The target is an OB-fold nucleic acid binding domain-containing protein from Actinomycetota.

Target sequence: MGIRNMVKGLKTPVDELDRQRVQGRFEPHREGRVALSECPLRQKVEVIGEVSRMRVVPRAGCPSLEIVVSDGSGEATAVFHGRRRIKGIGPGQAIALCGVARQSNGRMVFLNPAYTLLA

Starting minibinder sequence: SVLAWLEEGDSYAQLDPSQEDGKKYILIHKPDAFLFKQVKSPEEAVRLLRAFGFSEESIREFEEQLQ

Structure prediction before any mutation:
């Protein structure tokens, strides 16, 4: 069996093209911020990316909004307790998060981080 | 942003200001218990941490973050 050599950039899968788009979107905003793939745990950091998906997680008396943020290098989930939505947050929205990252169930999570909506 | 946080085994807690109302909220997450509640002072947050069984060492480290 031969391994087919491909010219770089000619047969990039759609998901890789989207990853490259997202990475390029946030490269200009990297100063002072941590790439999600290199985000340290258990210390305050600022990260930036776009909302890729979101859901409301039910819990009696305290629903949580979960948003997944991607910067092309990785993903993190921000969890906001006590609410079902945040004005201005939806898929595609650029957002900066400031808080403490921790690992939970194989994913990186920010609990109730400070956020800034970006243009 | 985060005012103070702690971890103790699988349990954790965090005190944050809310951007929506400016009030402070304590999150406590333990394997068998959960609380998300507005607190009016750091002392109230500490009383809740103690009531939920966090060690005095963890609470002291939490309090040091508030200074």
């Amino acid at each position: 069996m031969g391994i087919r050599n491909m010219v770089k950039g000619l047969k990039t899968p759609v998901d890789e093209l989207d990853r490259q788009r997202v990475q390029g979107r946030f490269e200009p905003h990297r100063e002072g911020r941590v790439a999600l793939s290199e985000c340290p745990l258990r210390q305050k950091v600022e990260v930036i990316g776009e909302v890729s998906r979101m859901r409301v997680v039910p819990r009696a008396g305290c629903p949580s909004l979960e948003i997944v943020v991607s910067d092309g290098s990785g993903e993190a989930t921000a969890v906001f307790h006590g609410r079902r939505r945040i004005k201005g947050i939806g898929p595609g929205q650029a957002i900066a998060l400031c808080g403490v990252a921790r690992q939970s169930n194989g994913r990186m999570v920010f609990l109730n981080p400070a956020y800034t909506l970006l243009a | 942003s985060v005012l103070a946080w702690l971890e103790e085994g699988d349990s954790y807690a965090q005190l944050d200001p809310s951007q929506e109302d400016g009030k402070k909220y304590i999150l406590i997450h333990k394997p068998d218990a959960f609380l998300f509640k507005q607190v009016k002072s750091p002392e109230e947050a500490v009383r809740l941490l103690r009531a939920f069984g966090f060690s005095e060492e963890s609470i002291r480290e939490f309090e040091e973050q508030l200074q």

All structures and effects on binding described here are computed predictions, plausible but not measured.

## Trial 1: Y12T, D16A, Q19E

Does combining Y12T, D16A and Q19E improve the binder's predicted binding? No, it is a large regression. In the starting design, which is the parent, Y12 and D16 on strand 2 rest against target L111 and N112, respectively. The loop residue Q19 hydrogen-bonds to the backbone of target Y115. The variant cannot be placed reliably on the target, and no single substitution can be blamed.

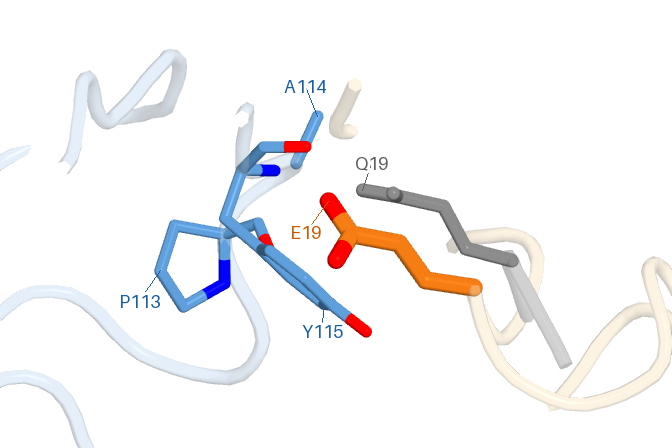
Q19E, overlaid on the parent's pose, with the old side chain gray, the new one orange and target P113, A114 and Y115 blue. Only one of the repeated predictions is pictured each time, with dashes for its possible hydrogen bonds; the discussion ignores those that don't recur across predictions.

## Trial 2: H29E

Would H29E, on strand 3, be a gain or a loss for predicted binding? A large loss. The histidine only grazes target R59, whereas the glutamate forms salt bridges with target R59 and R102. Binder Y12 also gains contact with R102, while binder F36 loses target C62. The charge pairing looks favorable, so the contacts do not readily explain the result.

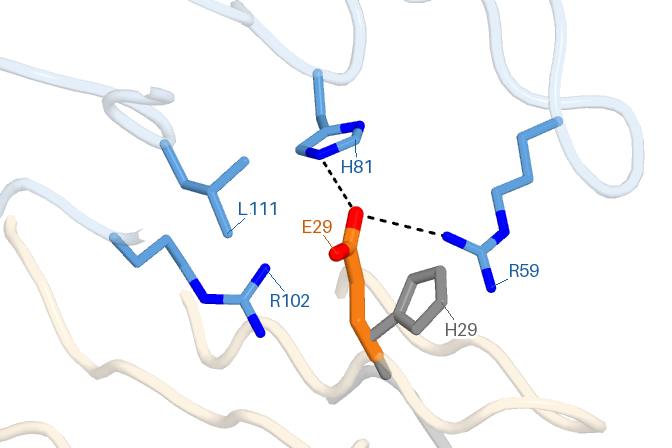
H29E beside target R59, H81, R102 and L111.

## Trial 3: K24L

Is predicted binding preserved in the K24L variant? Preserved and improved, so K24L is carried forward in a new parent. Neither lysine nor leucine at this strand 3 position keeps a steady contact with the target. Leucine may help the binder's own fold, but the interface offers no explanation.

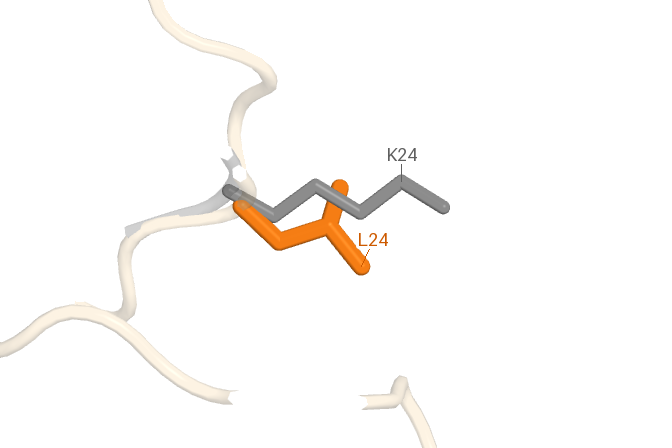
K24L, with no target residue near enough to be drawn.

## Trial 4: F34E

Does F34E represent an improvement in modelled binding? No, a regression. On strand 4, the phenylalanine lies against target R59, C62 and H81, while the glutamate only brushes R59 and H81. In this parent, the substitution seems to give up a ring's broad contact without earning a salt bridge in return.

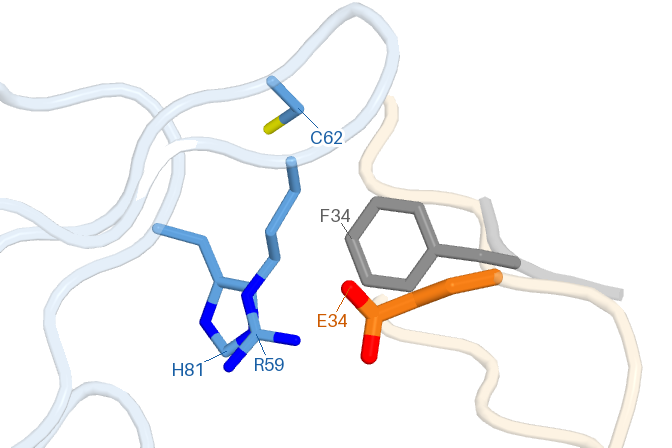
F34E beside target R59, C62 and H81.

## Trial 5: Q19A

Would Q19A be expected to strengthen or weaken binding? To weaken it greatly. The parent's Q19 reaches from its loop to touch target A114 and Y115 and hydrogen-bond to the Y115 backbone. With alanine, no dependable binding arrangement emerges. A methyl side chain has neither the reach nor the amide of glutamine, which suggests that Q19 anchors this part of the interface.

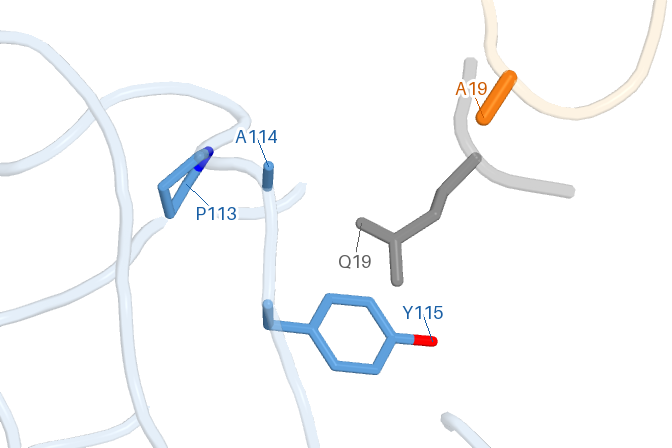
Q19A near target P113, A114 and Y115.

## Trial 6: H29E with L24 in place

Is predicted binding preserved with H29E now that the parent carries L24? No, it is reduced. The histidine's faint contact with target R59 gives way to a hydrogen bond from glutamate to target H81. Binder F34 gains target A60, but both F34 and F36 lose target C62. Glutamate may fit poorly among its present neighbors and unsettle the aromatic contacts of strand 4.

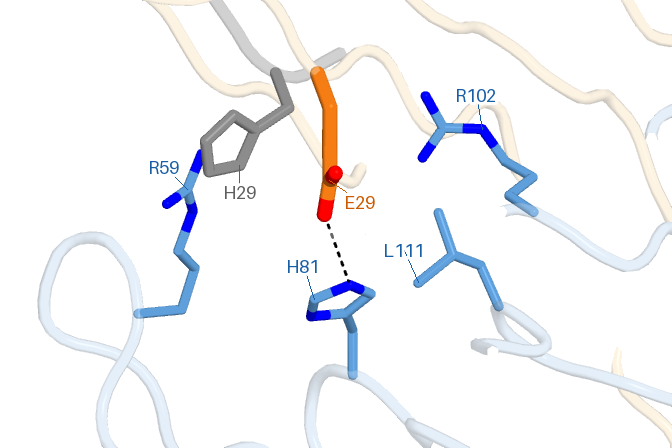
H29E in the L24 parent, with target R59, H81, R102 and L111.

## Trial 7: E7D, L27W, F36Y

Do E7D, L27W and F36Y together improve computed binding? No, they set it far back. On strand 1, the shorter D7 keeps the salt bridge to target R102 but loses the one to R42. On strand 3, W27 adds target V79 and N112 to the leucine's contacts with H81 and L111. On strand 4, Y36 keeps target H81 but loses C62, which binder F34 also loses.

The larger rings may crowd the interface, or the shorter acid may lack reach; this trial cannot separate the possibilities.

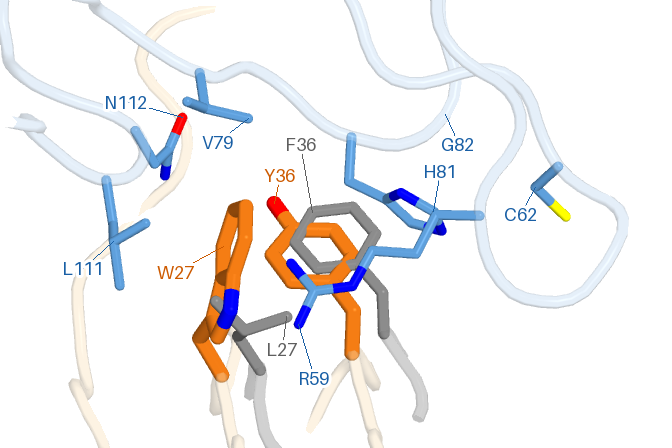
L27W and F36Y among target residues including C62, V79, H81, L111 and N112.

## Trial 8: E7A, E20Q, F34Y

Would E7A, E20Q and F34Y be a gain or a loss for modelled binding? A large loss. In the parent, E7 pairs with target R42 and R102, the loop residue E20 pairs with target R83, and F34 meets target R59, C62 and H81. The variant yields no trustworthy complex. Removing acids that face arginines is a plausible cause, although the new hydroxyl at position 34 may contribute.

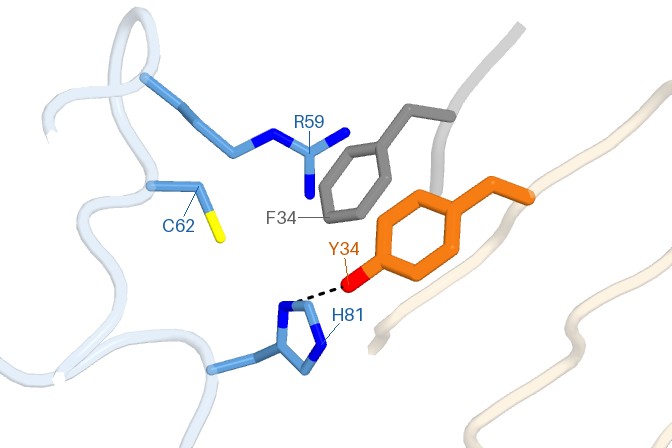
F34Y beside target R59, C62 and H81.

## Trial 9: F36N

Is binding expected to hold up in the F36N variant? No, it is sharply reduced. The phenylalanine on strand 4 sits against target C62 and H81, whereas the small, polar asparagine only skims H81 and N112. Some contacts appear elsewhere, but binder V2 loses target V100 and binder E20 lies less closely against target R83. The ring probably helps seat the binder as a whole.

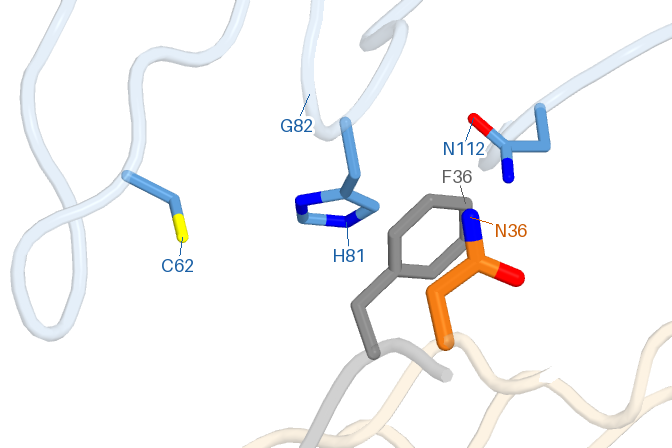
F36N near target C62, H81, G82 and N112.

## Trial 10: Q14R

Does Q14R represent an improvement in predicted binding? No, a large regression. From strand 2, the glutamine hydrogen-bonds to the backbone of target L111. With arginine, the binder's placement becomes uncertain. A longer, positive side chain may be unable to reproduce that bond, and may also be repelled by nearby target R102.

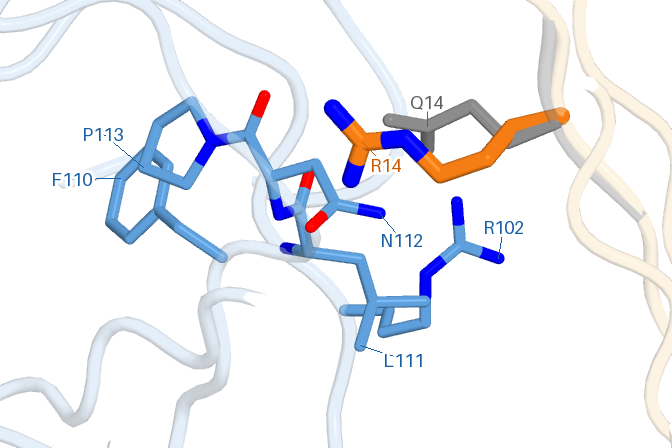
Q14R, overlaid on the parent's pose, with target R102, F110, L111, N112 and P113.

## Trial 11: E20F

Would E20F be a gain or a loss for computed binding? Neither one, and the parent keeps E20. The glutamate makes a salt bridge with target R83 and a hydrogen bond with target Y115. Phenylalanine instead nestles among target F80, R83, I86 and Y115. Nonpolar contact apparently makes up for the lost polar bonds, so this patch seems to accept either chemistry.

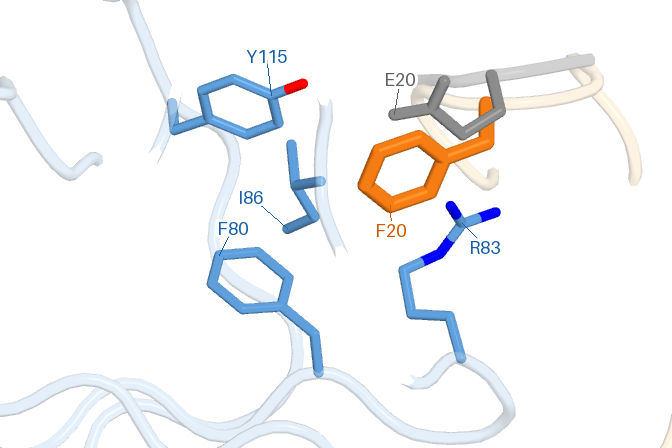
E20F among target F80, R83, I86 and Y115.

## Trial 12: L27T, H29E, F34E

Is predicted binding preserved when L27T, H29E and F34E are combined? Preserved and improved, and this variant becomes the parent. T27 trades the leucine's contacts with target H81 and L111 for a hydrogen bond to target N112. Where H29 hardly reached target R59, E29 forms salt bridges with R59 and R102 and touches L111. E34 gives up the ring's contacts for a salt bridge with target R59 and a hydrogen bond to the backbone of target A60. Elsewhere, binder E7 loses its pairing with target R102, and binder F36 loses target C62.

H29E and F34E each lower predicted binding alone, so their effects depend on their neighbors. Perhaps the smaller threonine leaves room for the acids to settle against the arginines.

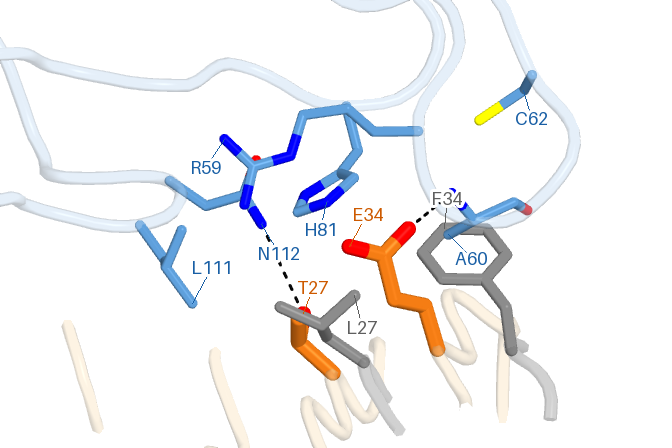
F34E and L27T with target R59, A60, C62, H81, L111 and N112.

## Trial 13: E34F

Does the reversion E34F improve modelled binding? No; it is neither better nor worse, and E34 stays. The glutamate's bonds to target R59 and A60 give way to ring contacts with target R59, C62 and H81. Binder T27 loses its hydrogen bond to target N112 but touches L111.

F34E therefore seems unnecessary for the gain in trial 12. This variant also differs from that of trial 6 only by L27T, which suggests that threonine is what makes E29 useful.

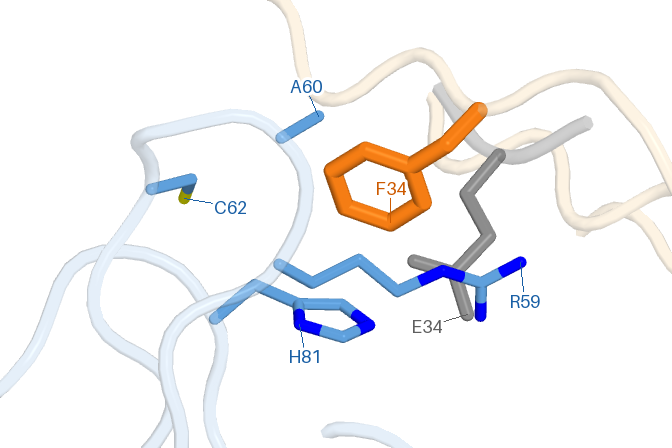
E34F beside target R59, A60, C62 and H81.

## Trial 14: S1M, A33G, L35M

Would S1M, A33G and L35M help or hurt predicted binding? Neither, so none is carried forward. At the binder's N-terminus, methionine meets target C98, where serine only grazed target K44 and A114. On strand 4, position 33 has no lasting target contact before or after, and position 35 stays in marginal contact with target A60. These positions appear peripheral to the interface.

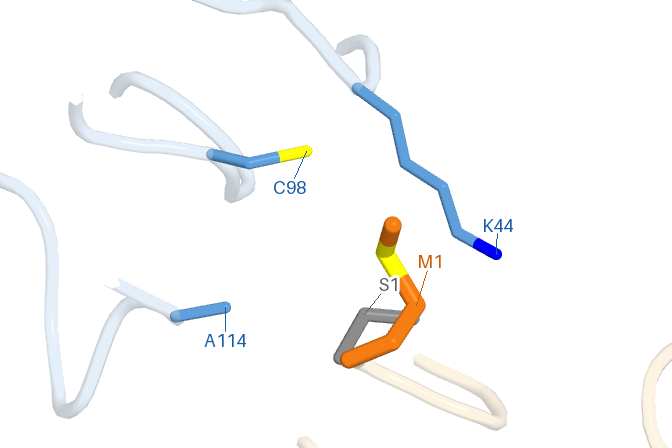
S1M near target K44, C98 and A114.

## Trial 15: Y12E, Q14W, Q19I

Is computed binding preserved with Y12E, Q14W and Q19I? No, it is greatly reduced. The parent's Y12 lies across target V100, R102 and L111, while Q14 and Q19 bond to the target backbone at L111 and Y115. The variant has no reliable bound arrangement. It puts a charge by a partly nonpolar patch and removes both amides, and any of these changes could be responsible.

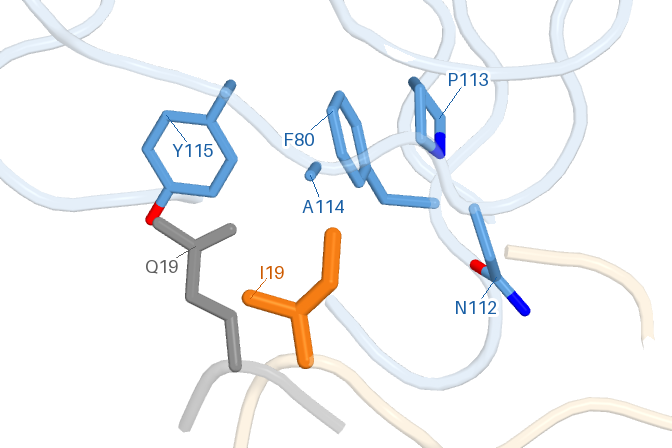
Q19I near target F80, N112, P113, A114 and Y115.

## Trial 16: Y12Q, Q19L, T27V

Do Y12Q, Q19L and T27V improve predicted binding? No, they bring a large regression. Y12Q removes the ring that covers target V100, R102 and L111. Leucine and valine resemble Q19 and T27 in size, but their side chains cannot hydrogen-bond to target Y115 and N112. The complex is too uncertain to show new contacts. Losing Q19 may be enough, judging by trial 5, but it is not isolated here.

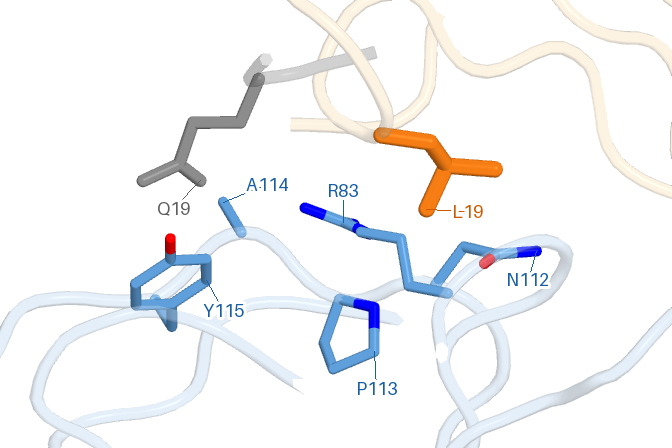
Q19L, overlaid on the parent's pose, with target R83, N112, P113, A114 and Y115.

## Trial 17: E29H

Would the reversion E29H be a gain or a loss for modelled binding? A large loss. The glutamate pairs with target R59 and R102 and touches L111, whereas histidine holds no steady contact. Binder E7 regains its salt bridge to R102, apparently without compensating, and binder Y12 loses target V100. Alongside T27 and E34, the glutamate that was costly in earlier parents appears central to the interface.

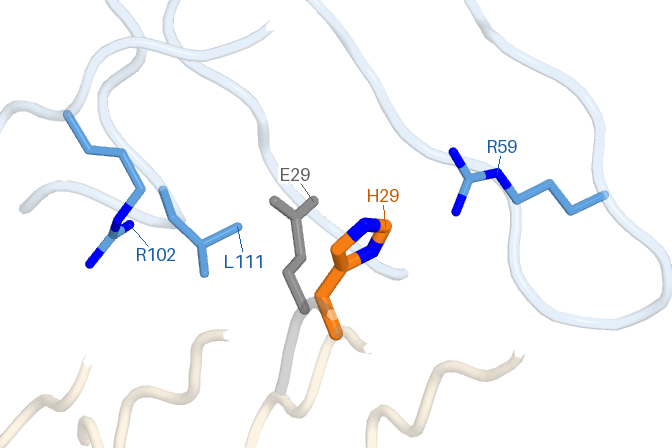
E29H beside target R59, R102 and L111.

## What the predictions favor

The best design overall comes from trial 12. It carries K24L, L27T, H29E and F34E, and is predicted to bind better than the starting design.

Final sequence: SVLAWLEEGDSYAQLDPSQEDGKLYITIEKPDAELFKQVKSPEEAVRLLRAFGFSEESIREFEEQLQ

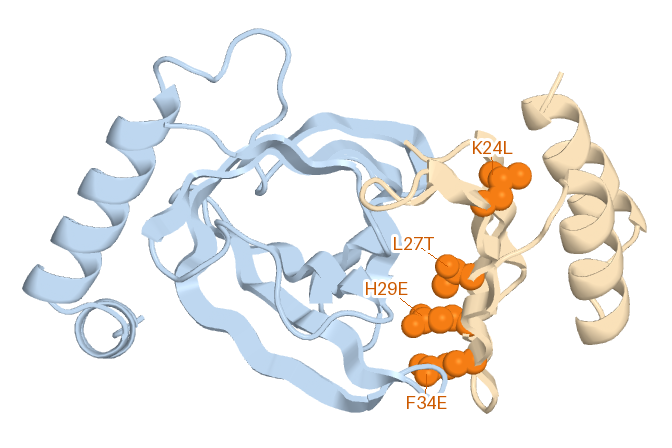
The final complex, with the target pale blue, the binder pale orange and the side chains changed by K24L, L27T, H29E and F34E as orange spheres.

The predictions favor glutamines at binder positions 14 and 19, hydrogen-bonding to the target backbone at L111 and Y115, and phenylalanine at 36 against target H81. Binder V2, W5 and Y12 cover the area around target V100, though none is tested alone.

They also favor acids facing the target's arginines: binder E7 at R42, E20 at R83, and E29 between R59 and R102. E29 helps when the small, polar T27 is present, and hurts when position 27 is leucine. Position 20 accepts glutamate or phenylalanine, as does position 34 once T27 and E29 are in place. Leucine is preferred to lysine at 24, for reasons the contacts do not reveal.

The predictions argue against replacing Q19, putting arginine at 14, shrinking F36 to asparagine, or installing E29 or E34 without the neighboring substitutions. A new salt bridge alone is no assurance of better predicted binding.